User: The target is a DUF493 domain-containing protein from a Lentisphaerota bacterium: MQPFAIDEAEVYPATHHFRIIITAGSASRGAIEALLADFTVASPLQAGHASAGGRYQSLQVAVHLPCRADHLRLDQALRAIKGVRILL

The starting nanobody, numbered sequentially, is: QVQLVEYGGGSVQAGGYLRLSCVASGSLSRFLIMGWYRQAPGKERELVASIFINGNTDYADSVKGRFTISRDNAKNTVYLQMNSLKPEDTAVYYCAAELIDGFGPEYWGQGTQVTVSS

In silico complex, binder last:
């Protein structure tokens, strides 16, 4: 096994806070919730401020990630959801 | 803390063009979303075009194919190129932005008048 530049045990497990900007009223929220069912959610998906004249909705969620592989899997899957305009 | 100033408004004949500029008081990397909105007298403000920090753009159906939003990070400026202008495009155009934090208020410019005469 090739060693990592950073010891994964020192970074993971970790709780990561995702901020997700979606098109308001889109099916994206439901898709995000369905995806999150496969993960350990530390703080539930919550709506934040609507922005840009109400066309976009900010969502927040905290997810417990046991390892880098799970982090990358979640990040990639979130970015692939239609209606997700940006993931932070 | 955030200042946005619009430039480039004016009067043109139908079929003409204008380019609006929105100059921010600092780096555009602070903004998650920037956009152009317009409000005609007696009408609600409507989104015209948005540009996200990742480069994604959105347009109102009424302007698709005629308007283009872009940015120049070196000049802290967002542009709206408006081609094939119609009298129904007459409005006050506002630049707006939301910080990357995503939970603060939207910041707005003072607006610039665009008038398209037939």
């Amino acid at each position: 096994m090739q060693p990592f530049a950073i010891d994964e045990a020192e970074v993971y497990p970790a709780t990561h806070h995702f901020r997700i900007i979606i098109t308001a009223g889109s099916a994206s929220r439901g898709a995000i919730e369905a995806l999150l069912a496969d993960f350990t959610v530390a703080s539930p998906l919550q709506a934040g401020h609507a922005s840009a004249g109400g066309r976009y909705q900010s969502l927040q969620v905290a997810v417990h990630l046991p390892c880098r592989a799970d982090h990358l899997r979640l990040d990639q899957a979130l970015r692939a959801i239609k209606g997700v305009r940006i993931l932070l | 803390q955030v200042q946005l100033v619009e430039y480039g408004g004016g009067s043109v004949q139908a079929g003409g063009y204008l380019r609006l500029s929105c100059v921010a008081s600092g780096s555009l990397s602070r903004f998650l979303i920037m956009g152009w909105y317009r409000q005609a007298p007696g009408k609600e403000r409507e989104l015209v075009a948005s540009i996200f920090i990742n480069g994604n753009t959105d347009y109102a159906d009424s302007v698709k194919g005629r308007f283009t939003i872009s940015r120049d990070n070196a000049k802290n400026t967002v542009y709206l190129q408006m081609n094939s202008l119609k009298p129904e495009d007459t409005a006050v155009y506002y630049c707006a932005a939301e910080l990357i934090d995503g939970f603060g208020p939207e910041y707005w410019g003072q607006g610039t008048q665009v008038t398209v005469s037939s």

Expert: All structures and binding changes here are computed predictions, not measurements.

User: With that nanobody as the template, what do N54D in CDR2 and I100L in CDR3 do?

Expert: Predicted binding is reduced, so the template stays. Its N54 hydrogen-bonds to the backbone of target R85 and packs on target I86, while its I100 backbone bonds to target R19. The variant cannot be placed reliably, and either substitution could be responsible.

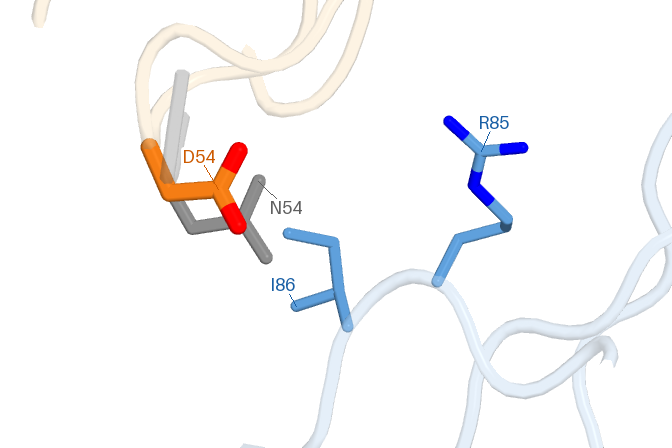
N54D near target R85 and I86, with the old side chain gray, the new one orange and target residues blue. Each close-up shows one of several predicted models, with close polar atoms joined by dashes; only those that persist from model to model count as bonds in the text.

User: What about L32I and I33F in CDR1?

Expert: They are predicted to be harmful and are dropped. L32 rests on the target's hydrophobic I21, I86 and L88, and I33 on target Y56. Altered branching or added bulk might spoil that fit, but the new binding position is uncertain.

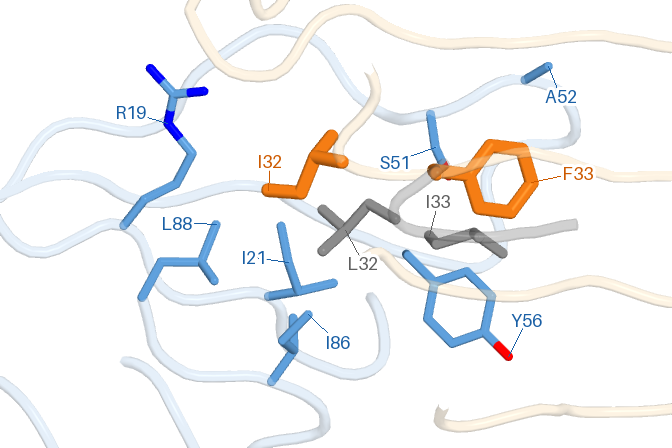
L32I and I33F near target I21, Y56, I86 and L88.

User: And L99P with E106Q in CDR3?

Expert: This step reduces predicted binding and is discarded. L99 has no stable contact, whereas E106 packs on target A52 and hydrogen-bonds to its backbone. Proline could distort the loop, or glutamine weaken that bond; no dependable pose emerges to tell us.

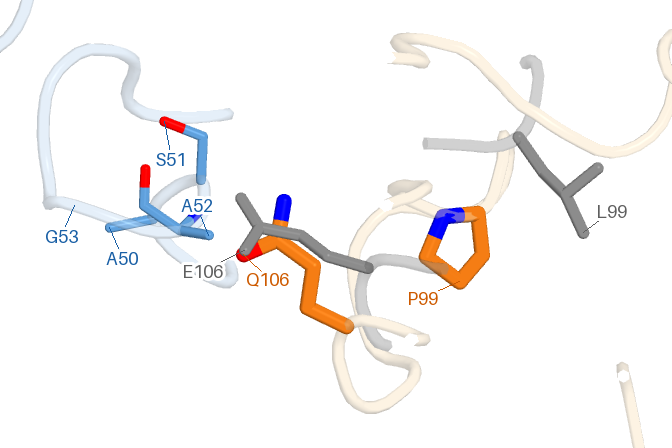
L99P and E106Q near target S51 and A52.

User: How do N56V and D58T fare in CDR2?

Expert: The pair is predicted to be harmful, leaving the template as it is. N56 hydrogen-bonds to the backbone of target R85, while D58 salt-bridges to R85 and hydrogen-bonds to target Y56. The new pose is unresolved, but valine has no polar side chain and threonine no charge.

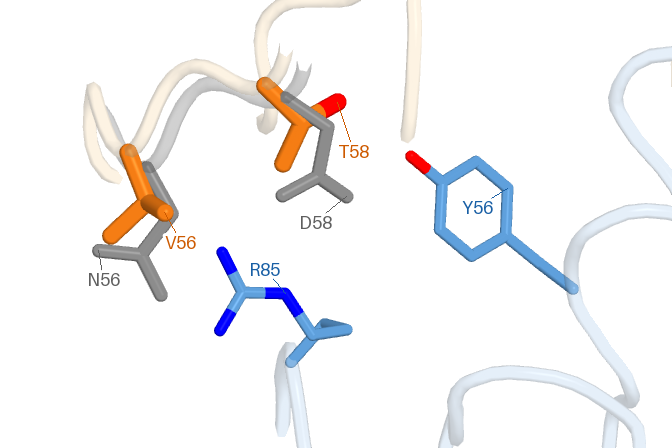
N56V and D58T overlaid on the template's pose, near target Y56 and R85.

User: What does F103T do in CDR3?

Expert: Predicted binding is improved, and this becomes the template. Phenylalanine lies against target R19 and Q60, whereas threonine makes no lasting contact. Binder E98 gains a hydrogen bond to target H49, so removing the ring may let the loop settle better.

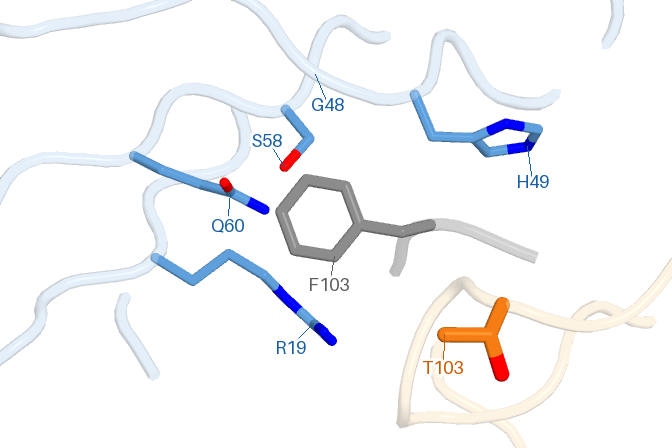
F103T near target R19, H49 and Q60.

User: Suppose we combine N56Y with D101Q in CDR3?

Expert: Predicted binding is reduced, so neither is kept. Tyrosine packs on and hydrogen-bonds to target R85, replacing N56's bond to its backbone, but binder T57 loses its backbone bond to R85 and D58 its salt bridge. Q101 only grazes target R19, to which D101's backbone bonds.

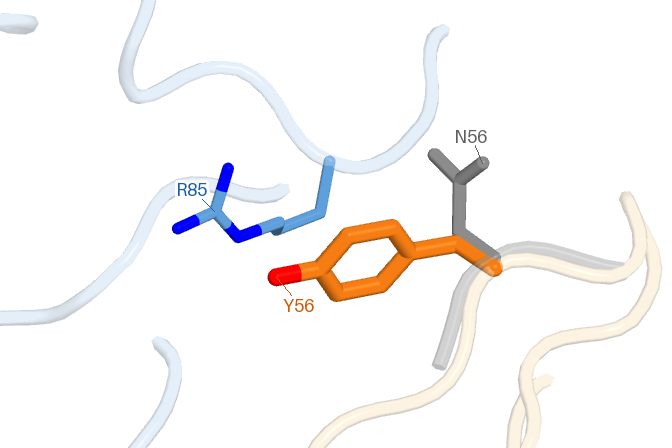
N56Y beside target R85.

User: And N56Y alone?

Expert: It is predicted to be harmful by itself and is dropped. Tyrosine again engages target R85 while binder T57 and D58 lose their links to it. D58 salt-bridges to target R55 instead and stops packing on target Y56. The large ring seems to disrupt its neighbors' contacts.

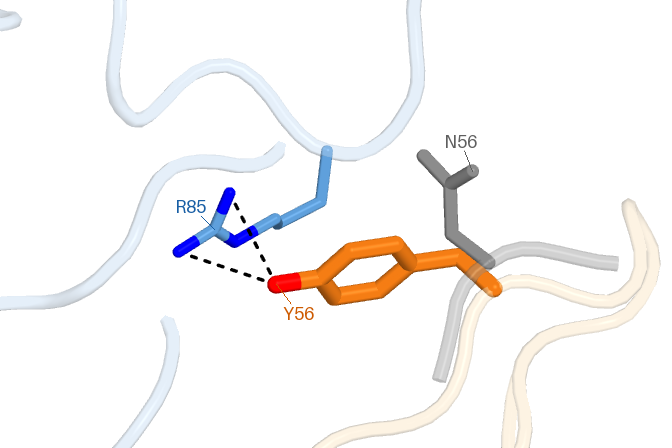
The single substitution N56Y with target R85.

User: How about L32I alone?

Expert: It reduces predicted binding, so leucine stays. In the current template L32 packs on target I21 and I86; isoleucine reaches I86 and L88 instead. Binder E98 also loses a hydrogen bond to target S51. Losing I21 may matter, even though the side chain remains hydrophobic.

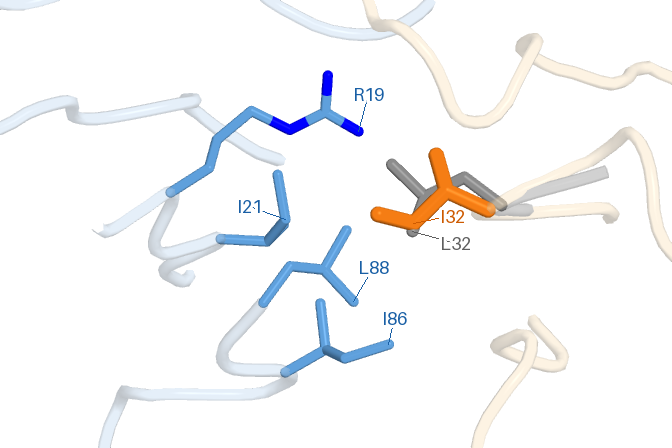
L32I among target I21, I86 and L88.

User: What happens with D58I?

Expert: Predicted binding is greatly reduced, and the substitution is rejected. No reliable pose is found. Isoleucine can supply neither aspartate's hydrogen bond to target Y56 nor its salt bridge with target R85, which probably explains the drop.

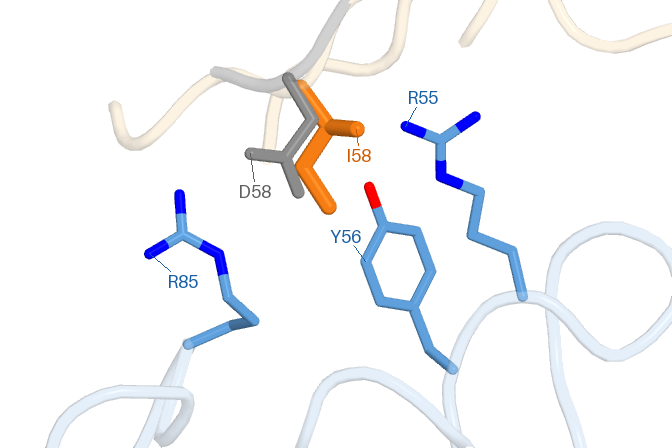
D58I overlaid on the template's pose, near target R55, Y56 and R85.

User: And D58N together with G102E in CDR3?

Expert: They are predicted to be harmful and are not kept. The nanobody docks differently: N58 has no consistent contact, and E102 lies against target R68, whereas G102 skims target R19 and H49. Losing D58's charge is a plausible cause, but G102E could contribute.

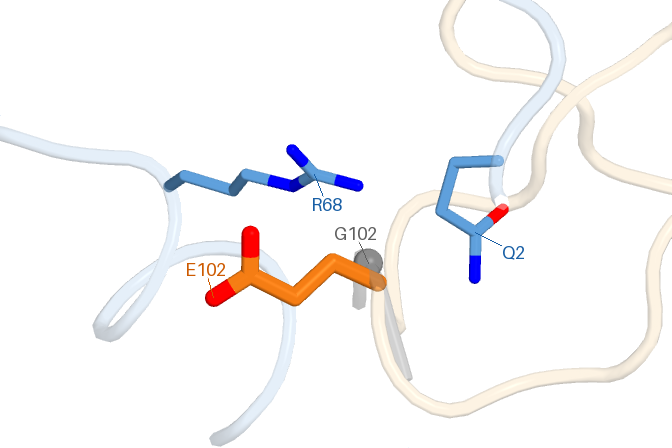
G102E near target Q2 and R68, with the old binder overlaid on the new pose.

User: What about N54L and D101N?

Expert: Predicted binding is sharply reduced, so the template stands. Leucine cannot reproduce N54's side-chain bond to the backbone of target R85, and asparagine removes a negative charge near target R19, to which D101's backbone bonds. With the pose uncertain, their effects cannot be separated.

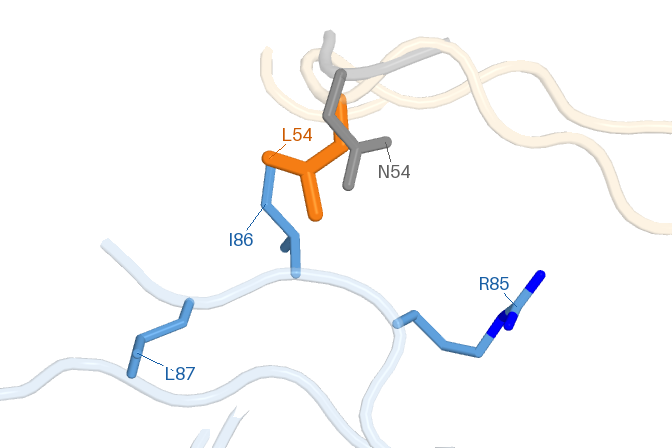
N54L overlaid on the template's pose, near target R85 and I86.

User: How does I33L fare?

Expert: It is predicted to be helpful and joins the template. Isoleucine and leucine both only brush target S51 and Y56 here, so the contacts do not explain the gain.

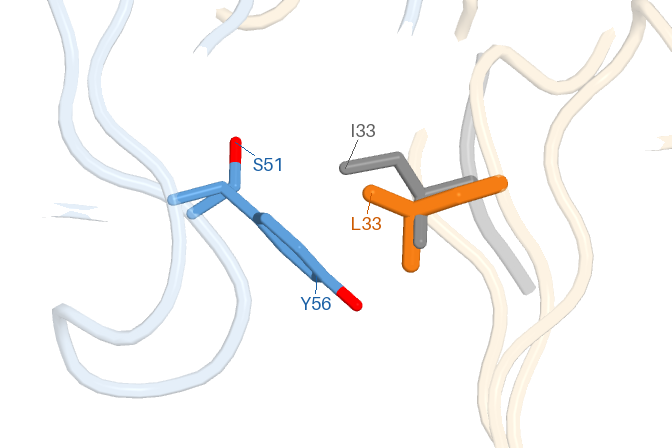
I33L beside target S51 and Y56.

User: What if N54D is paired with D101S?

Expert: This step is predicted to be very harmful and is discarded. D54 still packs on target I86 but loses the bond to R85's backbone, perhaps because aspartate lacks asparagine's hydrogen-bond donor. S101 only skims target R19, without D101's backbone bond. The pose shifts, with binder L47, S50 and F52 trading contacts at target R55, Y56 and R85 for ones at S51 and A52. Either substitution could drive this.

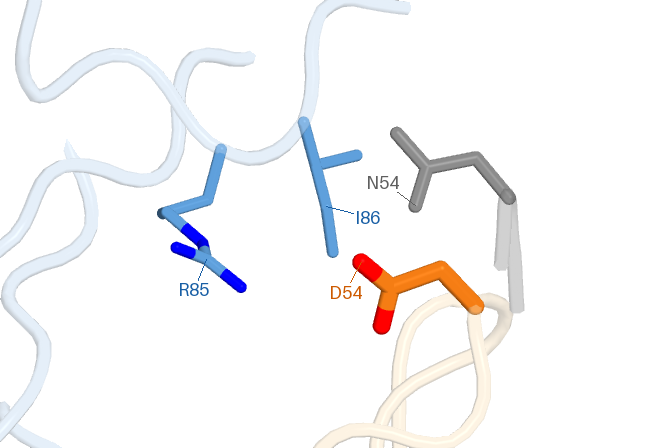
N54D beside target R85 and I86.

User: And D58G?

Expert: Predicted binding is strongly reduced, so aspartate stays. Glycine hardly reaches target Y56 or R85, giving up the hydrogen bond, packing and salt bridge. Together with D58I, this suggests the position needs the carboxylate's chemistry.

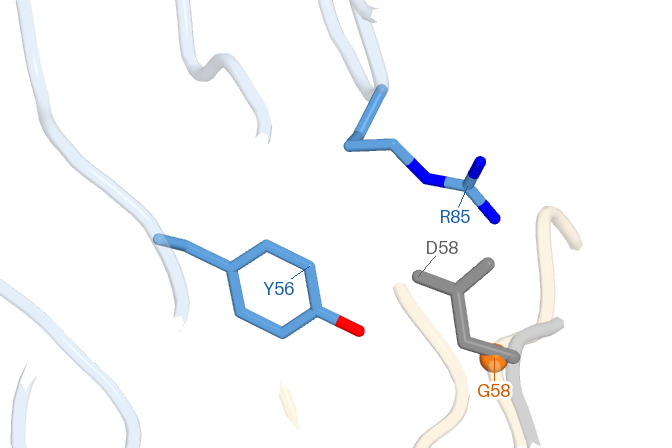
D58G near target Y56 and R85.

User: What does N56Q do?

Expert: It is predicted to be very harmful and is rejected. Glutamine keeps the bond to target R85's backbone and also bonds to its side chain, but binder T57 loses its backbone bond to R85. Tyrosine causes that loss too, suggesting that longer side chains disturb this arrangement.

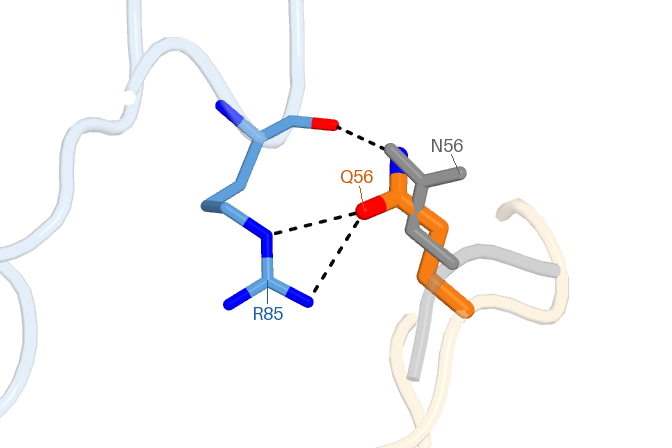
N56Q beside target R85.

User: What about I53L in CDR2 with G102D?

Expert: Together they improve predicted binding, giving a new template. Both versions of residue 53 merely graze target I86. G102's backbone bond to target H49 gives way to a faint contact from D102. Binder I100 gains packing on target L88, while D101 loses its backbone bond to target R19. These mixed changes neither clearly explain the gain nor single out a substitution.

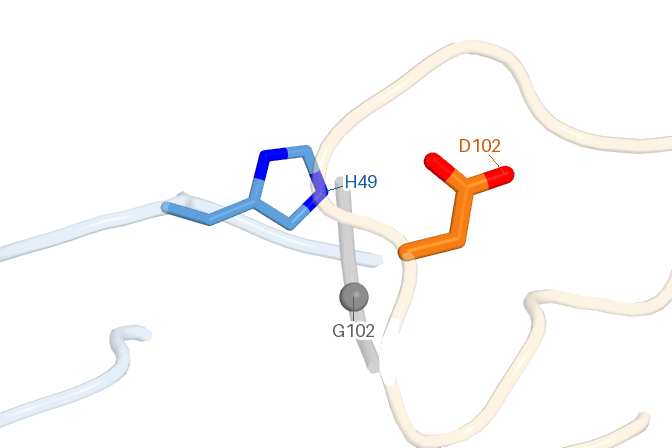
G102D beside target H49.

User: And L32T with P105E in CDR3?

Expert: The pair is predicted to be helpful and is carried forward. T32 keeps leucine's packing on target I21 and I86 and adds L88, while neither P105 nor E105 makes a stable contact. Binder S50 gains packing on target Y56, and N56 on target R85. Binder I100 moves from target L88 to I21 and loses its backbone bond to R19, and binder E98 loses its bond to target S51. A smaller residue 32 or a more flexible CDR3 might allow this repacking; neither is tested alone.

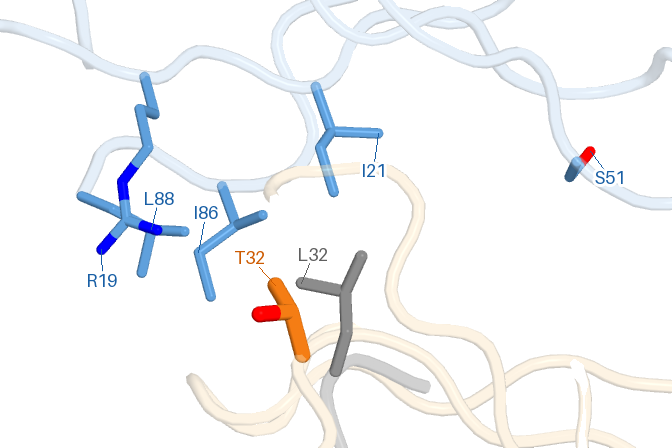
L32T among target I21, I86 and L88.

User: Which design is best overall, and what does this target want?

Expert: The best combines L32T, I33L, I53L, G102D, T103 from F103T, and P105E. Its predicted binding is greatly improved over the start, with a confidently modelled interface: QVQLVEYGGGSVQAGGYLRLSCVASGSLSRFTLMGWYRQAPGKERELVASIFLNGNTDYADSVKGRFTISRDNAKNTVYLQMNSLKPEDTAVYYCAAELIDDTGEEYWGQGTQVTVSS

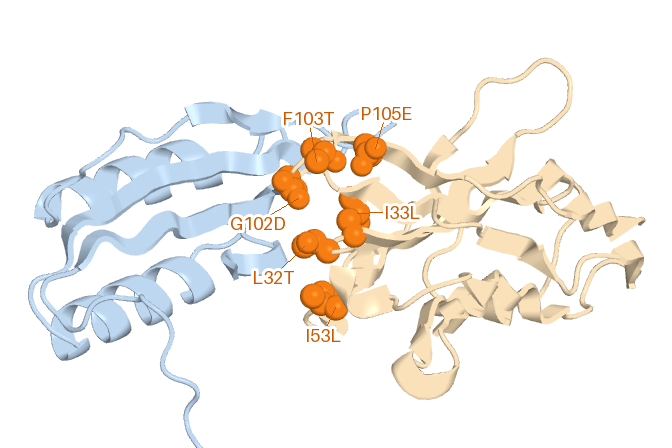
The final complex, with the target pale blue, the binder pale orange and side chains that differ from the start as orange spheres.

The predictions favor preserving the CDR2 network around target Y56 and R85. Binder D58 supplies a short acidic side chain that engages both, and S50 a hydroxyl for Y56. N54 and N56 offer short amides to R85's backbone, and T57 bonds to R85 through its own backbone. The evidence is strongest for 56 and 58, since 54 changes only in pairs.

The target's hydrophobic I21, I86 and L88 suit compact T32, with aromatic F52 spanning I21, I86, Y56 and R85, and L33 resting on Y56. In the final model's CDR3, hydrophobic I100 packs on target I21, H49 to S51 and Y56, acidic D101 salt-bridges to target R19, and the backbones of D102 and T103 bond to target H49. Framework Y37 and W108 cover target A52.

The predictions argue against losing the charge at binder 58, lengthening 56, or placing isoleucine at 32 or phenylalanine at 103. They also disfavor adding a contact with target R85 at the expense of the bonds already around it.